Interviewer: The target is a bacterial NAD(P)H-dependent oxidoreductase, and the site is a patch of helices and connecting loops. The binder is an antibody Fv.

Target sequence: MKKILVFSTSNSKNSINQKFAKYVANLIPNIKTTLLDINDFEMPIYSIDRENTYGIHPLAHDFKKNVKGHDALIISLAEHNGAYTAAFKNIFDWISRINDGSIWYDKPILLLSTSPGPRGAKTVLNTAKVTFGLMSKGEVTPFSLPEFNKNFDTNTGITDTLLKNELDKCITNFTNSI

Starting binder: VH: EVQLVESGGGLVKPGGSLKLSCTASGFTVSSYAMSWVRQTPEKRLEWVAFISYKFDKTYYPDTVKGRFTISRDNAENTLYLQMSSLKSEDTAIYYCARGKGGILDYWGLGTTLTVSS VL: DIQMTQSPSSLSASLGGRVTITCKASQDILKGLAWYQHKPGKGPRLLIHYAKRLAPGIPSRFSGSGSGRDYSFSISNLEPEDVATYYCLQFLELYSFGAGTKLELK

In silico complex, binder last:
């Protein structure tokens, strides 16, 4: 049975990206899902001075160990000011210093984004697609859900038929890449 | 298995000098930040020396700065604390400790320094 | 310098009981807080790191919580081997220890 690590890059308890990532994971049959809360990996802001003084933060090792222990990733990106959230970027910066393999161990990634607005966090999604593709050989399958409150219902999922069909294609491509 | 063994403690008169050693096994001292921490007779724990993970930068609290020097010998896998101008307030059990991302995860059993006339 | 205020200085409690020790930092330490057990003739033992995470091999009757400046440590279902002195440590900027809490059983 394939194991999938699932997390949102938002550090909010009521994150729409967390809800979306969980929903998408539940659409995939015959998998074991681990829901990771990035708030469990809060670290001081990365700096080379901190690394040189104390070494790589052990929570960075713990995070990367979770990645290594799974066959694939589902990541839902929140967008802050056209970029990654500070909480996720900090984890990303710390784990990038670990030299035991590529940052995502070449695992396939279903890379999601959503926002309340019409852009669906597409700016950060496109940035991450490029960056993760350069840093890791695993296939990256992107999908953006615009206007979360309009297009998503907690009980029934995606309410727009065209968006649901697009997501289903992304899920098929992702599961074939595992 | 990780082990740290301190040695070199003893009785010293005020103004004297002493060098403590800490021999490590199960890991390489050059791959970690390392510290000396002392326990006073009043059972307080006090950090007294730190050597950084990279570039061997050293740090001390004001109470010992200028009198204590931490160093390590990577060939002997050993940490040192050179102490000079010793005062009665320096009487304590001295522990070496391994730093991992700031956390002191392994400690030795300690070596006792007594500073008295 | 970050100061750690630990209370109480001593505790007496019954077997099977529960105790709580607190530490307050002089500034936000970003959960860079650890708890140690110390027994005479031994080195301190790490119990809790990052405010709430159990170190390997530590029983779940030990627990920690807190954030910012305010942190708590608890032992439930007290056992005879829990007789020790307990210390908090901030490790955000070098090191500062709390003054310690001596735990005795009635």
């Amino acid at each position: 049975m394939k194991k999938i690590l699932v997390f949102s890059t938002s550090n909010s308890k009521n994150s729409i990206n967390q809800k979306f990532a969980k929903y998408v994971a539940n659409l995939i049959p015959n998998i074991k899902t681990t829901l990771l809360d990035i708030n469990d990996f809060e670290m001081p802001i990365y700096s080379i001075d901190r690394e040189n003084t104390y070494g790589i933060h052990p929570l960075a090792h713990d995070f990367k160990k979770n990645v290594k222990g799974h066959d694939a990733l589902i990541i839902s990106l929140a967008e802050h000011n056209g970029a990654y959230t500070a909480a996720f970027k900090n984890i990303f910066d710390w784990i990038s210093r670990i030299n035991d393999g590529s940052i995502w161990y070449d695992k396939p990634i279903l890379l999601l984004s959503t926002s309340p607005g019409p852009r669906g966090a597409k700016t950060v999604l496109n940035t991450a697609k490029v960056t993760f593709g350069l840093m890791s050989k695993g296939e990256v399958t992107p999908f953006s859900l615009p206007e979360f409150n309009k297009n998503f219902d907690t009980n029934t999922g995606i309410t727009d038929t065209l968006l649901k069909n697009e997501l289903d294609k992304c899920i098929t491509n992702f599961t074939n890449s595992i | 298995e990780v082990q740290l063994v301190e040695s070199g403690g003893g009785l010293v008169k005020p103004g004297g000098s002493l060098k403590l050693s800490c021999t490590a096994s199960g890991f390489t001292v050059s791959s970690y930040a390392m510290s000396w921490v002392r326990q006073t007779p009043e059972k307080r724990l006090e950090w007294v020396a730190f050597i950084s993970y990279k570039f061997d930068k050293t740090y001390y609290p004001d109470t010992v700065k200028g009198r204590f020097t931490i160093s390590r010998d990577n060939a002997e896998n050993t940490l040192y604390l050179q102490m000079s101008s010793l005062k009665s307030e320096d009487t304590a059990i001295y522990y070496c400790a391994r730093g991992k991302g700031g956390i002191l995860d392994y400690w030795g059993l300690g070596t006792t320094l007594t500073v008295s006339s | 310098d970050i100061q750690m205020t630990q209370s109480p200085s001593s505790l007496s409690a019954s077997l099977g009981g529960r105790v709580t020790i607190t530490c307050k930092a002089s500034q936000d330490i970003l959960k860079g807080l650890a708890w140690y057990q110390h027994k005479p003739g031994k080195g301190p033992r790490l119990l809790i790191h990052y405010a709430k995470r159990l170190a390997p091999g530590i029983p779940s009757r030990f627990s920690g919580s807190g954030s910012g400046r305010d942190y708590s440590f608890s032992i439930s279902n007290l056992e005879p081997e829990d007789v020790a002195t307990y210390y908090c440590l901030q490790f955000l900027e070098l090191y500062s220890f709390g003054a310690g809490t001596k735990l005795e059983l009635k």

Designer: All structures and effects here come from computation, not experiment. Each mutant is compared with the template, the best design so far. Binder residues are marked VH or VL and numbered sequentially along each chain; the others are the target's.

Interviewer: Is VH K100N with VL G32L and R53W deleterious to binding?

Designer: Yes, it is predicted to be, so the template stays. VL L32 gains contact with target P44. But VL W53, resting against target D40, gives up the arginine's salt bridge to D62 and hydrogen bond to D40. VL K52 also loses its bridge to D40. These polar losses may outweigh the added packing.

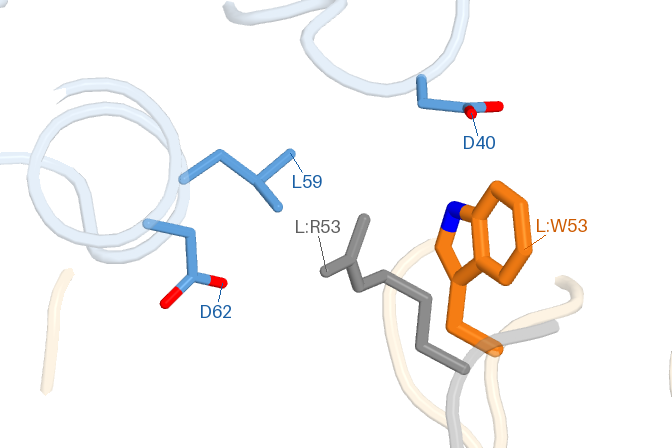
VL R53W near target D40, L59 and D62, with the old side chain gray, the new one orange and target residues blue. In every panel, a dashed line is a polar contact in that particular model; a bond that most other predictions lack is treated as absent in the text.

Interviewer: Is VH G101F an upgrade?

Designer: No, a predicted downgrade. This CDR-H3 position keeps its backbone hydrogen bond to target Y54, and the ring adds packing on Y54, I56, H57, P58 and W94. The contacts alone don't explain the loss.

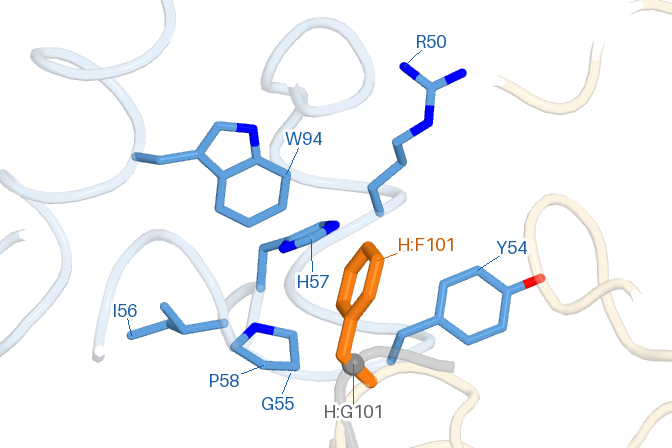
VH G101F among target Y54, I56, H57, P58 and W94.

Interviewer: Would VH S52I and Y53R with VL R53K and L92N bind weaker or stronger?

Designer: Much weaker, by prediction, with no reliable placement on the target. In the template, VH S52 and Y53 of CDR-H2 hold the target's N52 to G55 stretch. Disturbing that fit could be costly, though the VL edits may share the blame.

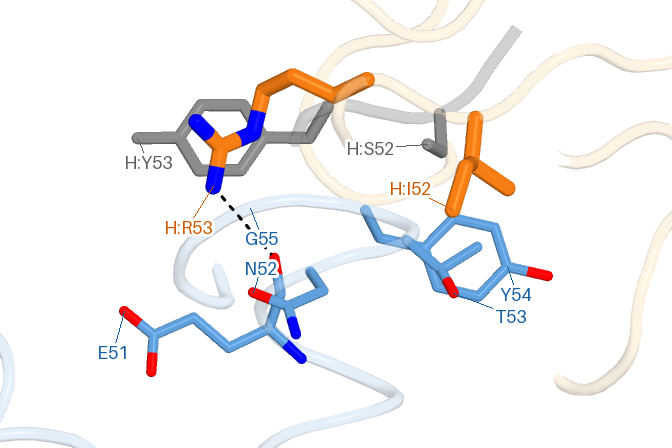
VH Y53R and S52I beside target E51 through G55.

Interviewer: Would VH F50Q with VL K52L and L94W make the binder better?

Designer: Probably not; it looks far worse, and its modelled position is uncertain. The edits remove an aromatic ring from target T53 and Y54, remove the charge paired with D40, and enlarge a residue that hydrogen-bonds to Y54. Their effects can't be separated.

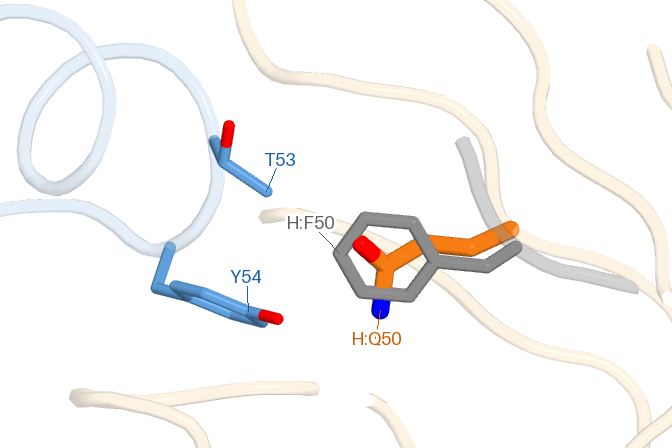
VH F50Q by target T53 and Y54, with the mutant overlaid on the template's pose.

Interviewer: Is VL G32L, R53W and F91D a gain, a loss or neutral?

Designer: A predicted gain, and the new template. In CDR-L3, VL F91 has no steady contact, whereas the aspartate forms a salt bridge with target R50 and backbone hydrogen bonds to R50 and Y54. VL L32 packs against P44 and R50, while VL W53 lies on D40 and L59 and bonds to E42's backbone. Those two edits also appear in the first mutant, so pairing a charge with R50 plausibly makes the difference, though that mutant also carries VH K100N.

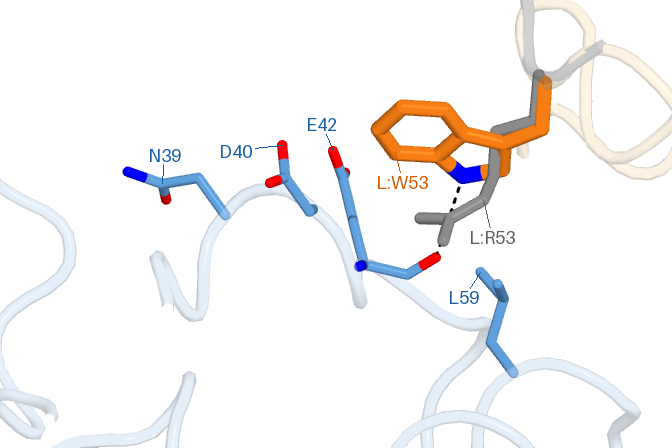
VL R53W near target N39, D40, E42 and L59, with the earlier binder overlaid on the mutant's pose.

Interviewer: Is VH G101L worse at binding than the template?

Designer: Yes, it is predicted to be far worse, and no dependable complex emerges. The glycine's backbone bonds to target R50, Y54 and I56, a close approach that a leucine probably obstructs.

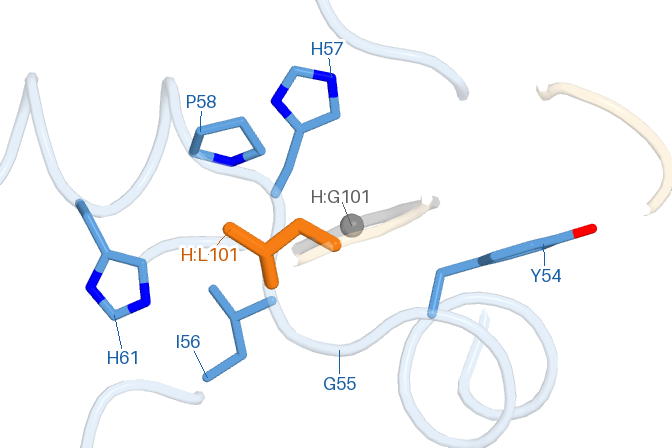
VH G101L near target Y54 through P58 and H61.

Interviewer: Is VL E93D deleterious?

Designer: No, it is computed to be about neutral, and the template stays. Either acid only grazes target Y54, so shortening it changes little.

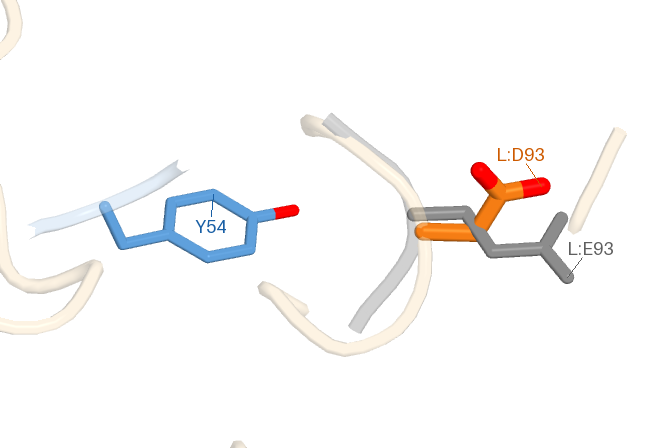
VL E93D beside target Y54.

Interviewer: Is VH D56G an upgrade?

Designer: Yes, a predicted upgrade, and it is kept. Neither residue at this CDR-H2 position steadily touches the target, and VH F55 loses its contact with target N52, so the contacts offer no explanation.

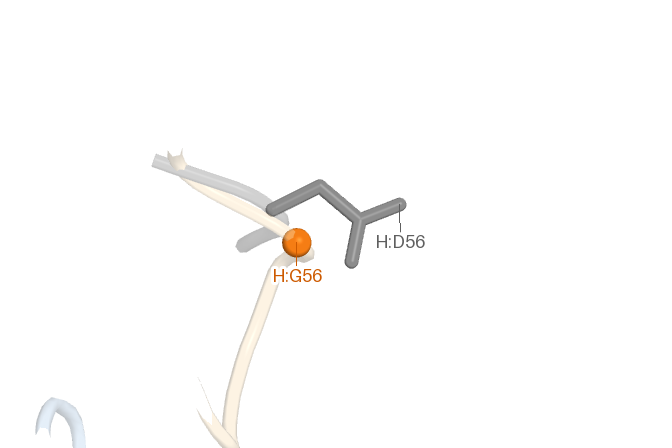
VH D56G, with no target residue close enough to draw.

Interviewer: Would VH K100N with VL A51S, L92E and E93D bind weaker or stronger?

Designer: Stronger is the prediction, and all four enter the template. VH N100 keeps the lysine's contact with target P58 but not H61. VL S51 makes no steady contact, and VL E92 and D93 only brush the target. Extra negative charge near target R50 might help, but no edit can be singled out.

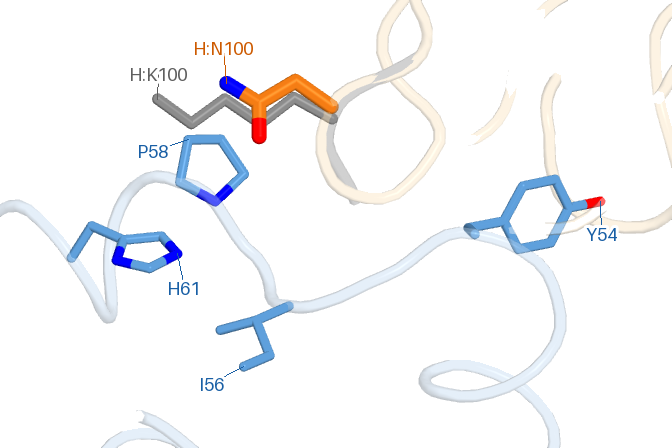
VH K100N near target Y54, I56, P58 and H61.

Interviewer: Would VH Y53F with VL K52R, D91N and L94M make the binder better?

Designer: Probably not; the prediction is far worse. Neutral VL N91 loses the salt bridge to target R50, and VH G101 and VL L32 let go of R50 too. VL R52 trades a salt bridge with E42 for a hydrogen bond to N39. I suspect the released R50 matters most.

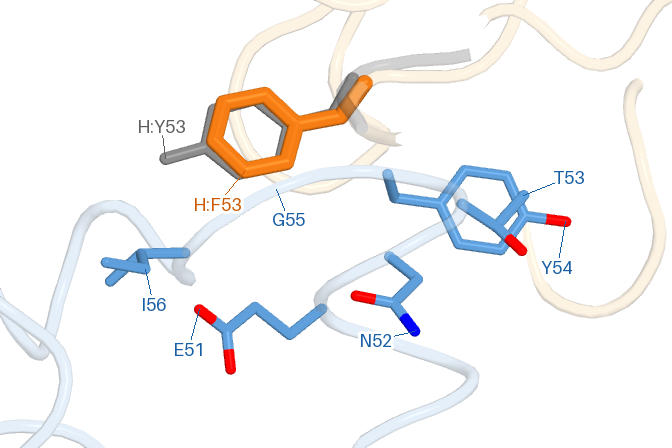
VH Y53F beside target E51 through I56.

Interviewer: How would you label VH F50I and Y53R with VL L32V and Y50W: gain, loss or neutral?

Designer: A large predicted loss, with no trustworthy binding arrangement. All four original residues supply packing, the VH pair around target Y54 and the VL pair around P44. Reshaping both surfaces at once probably spoils the fit.

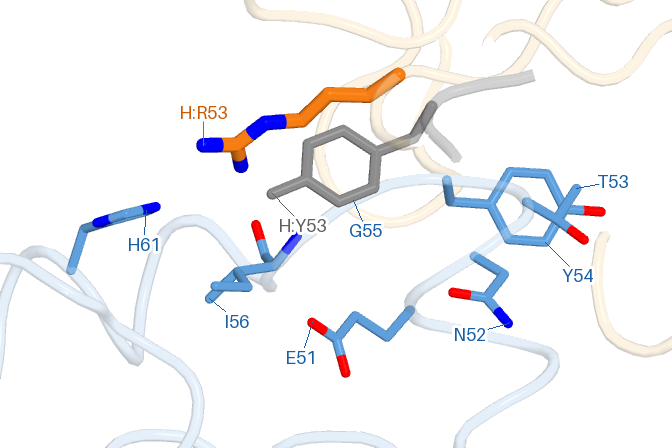
VH Y53R near target E51 through I56 and H61.

Interviewer: Is VL Y50D, K52R and Y95I worse than the template?

Designer: Yes, it is expected to be far worse, and its placement is unresolved. It removes one tyrosine from target E42, M43 and P44 and another from Y54. VL D50 would also put an acid near E42, where repulsion is plausible.

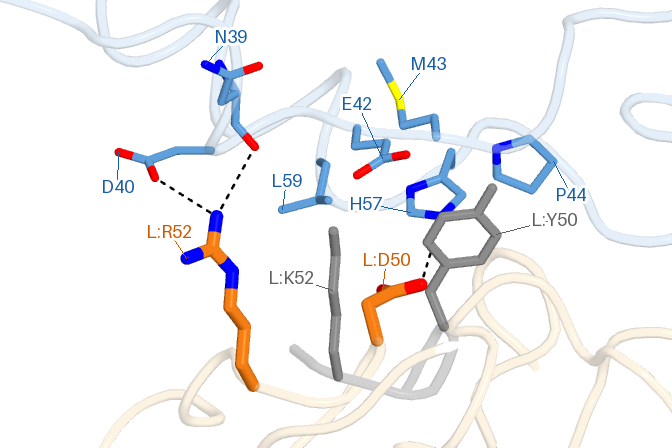
VL Y50D and K52R near target D40, E42, M43 and P44.

Interviewer: Is VH I103G deleterious?

Designer: No, it is predicted to be advantageous, and it joins the template. The isoleucine's contact with target P58 disappears, while VH Y53 gains one with N52. Removing bulk may let CDR-H3 settle more comfortably.

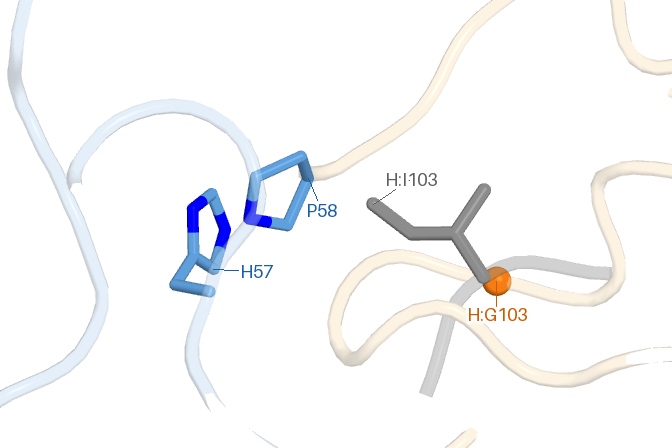
VH I103G beside target H57 and P58.

Interviewer: Is VH G101V an upgrade?

Designer: No, a steep predicted downgrade. Valine touches target Y54 and H57 but loses the glycine's hydrogen bonds to R50 and Y54. VL L32 and D91 also lose R50. Since phenylalanine and leucine do badly too, this position seems to need glycine's small size or backbone freedom.

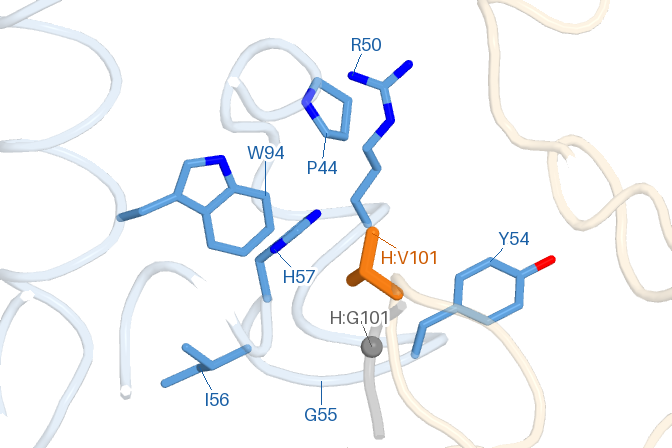
VH G101V among target R50, Y54, H57 and neighbours.

Interviewer: Would VH F50Y and G99L with VL L32E and D91K bind weaker or stronger?

Designer: Far weaker, as modelled. VL K91 reverses the charge facing target R50 and loses that salt bridge. VL E32 and E92 pair with R50 instead, apparently without making up the losses. CDR-H2 also sheds contacts with N52 and T53, and VH K54 approaches the like-charged target R97.

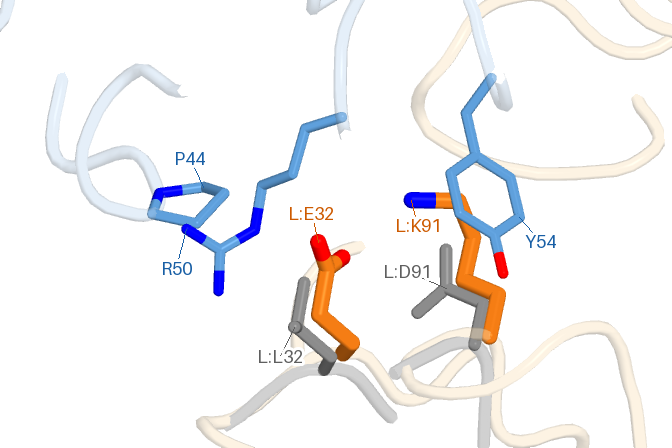
VL D91K and L32E near target P44, R50 and Y54.

Interviewer: Would VL L32I, D91S and E92I make the binder better?

Designer: Probably not; it looks far worse, with no convincing predicted complex. Serine cannot replace the aspartate's salt bridge to target R50, and the differently branched VL I32 may fit P44 and R50 poorly.

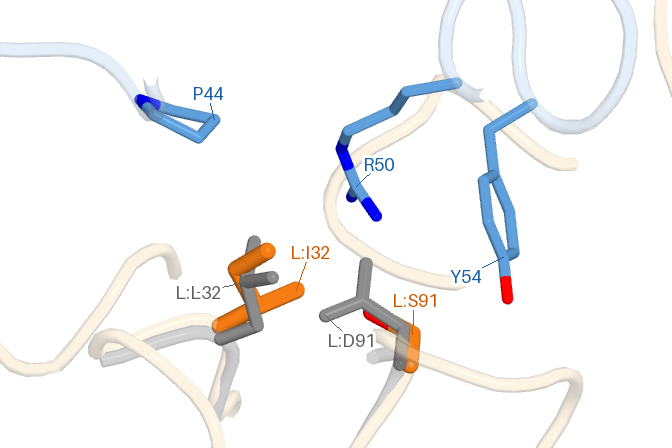
VL L32I and D91S near target P44, R50 and Y54, with the mutant overlaid on the template's pose.

Interviewer: Which design comes out best overall?

Designer: The template carrying VH D56G, K100N and I103G with VL G32L, A51S, R53W, F91D, L92E and E93D. It is predicted to bind far better than the start, through a confidently modelled interface.

Its sequence: VH: EVQLVESGGGLVKPGGSLKLSCTASGFTVSSYAMSWVRQTPEKRLEWVAFISYKFGKTYYPDTVKGRFTISRDNAENTLYLQMSSLKSEDTAIYYCARGNGGGLDYWGLGTTLTVSS VL: DIQMTQSPSSLSASLGGRVTITCKASQDILKLLAWYQHKPGKGPRLLIHYSKWLAPGIPSRFSGSGSGRDYSFSISNLEPEDVATYYCLQDEDLYSFGAGTKLELK

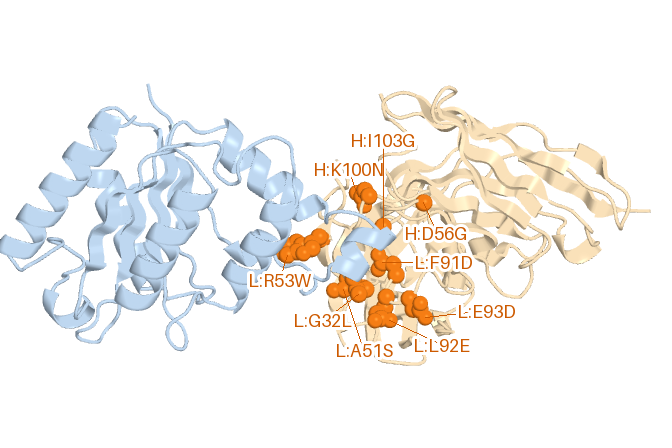
The whole final complex, with the target pale blue, the binder pale orange and side chains that differ from the start as orange spheres.

Interviewer: What does this target want from a binder?

Designer: The predictions favor a close hold on target R50 and Y54, with aspartate at VL 91, glycine at VH 101 and leucine at VL 32. They favor aromatics around that core: VH F50, VH Y53 and VL Y95 by target Y54, and VL Y50 and W53 along D40 to P44. Lysines at VL 31 and 52 complement target E42. Glycines at VH 56 and 103 each help without steady contact.

Avoid adding bulk at VH 101, which single edits consistently disfavor. Also avoid removing the charge at VL 91 or stripping out the aromatic rings, though that evidence comes from combined edits.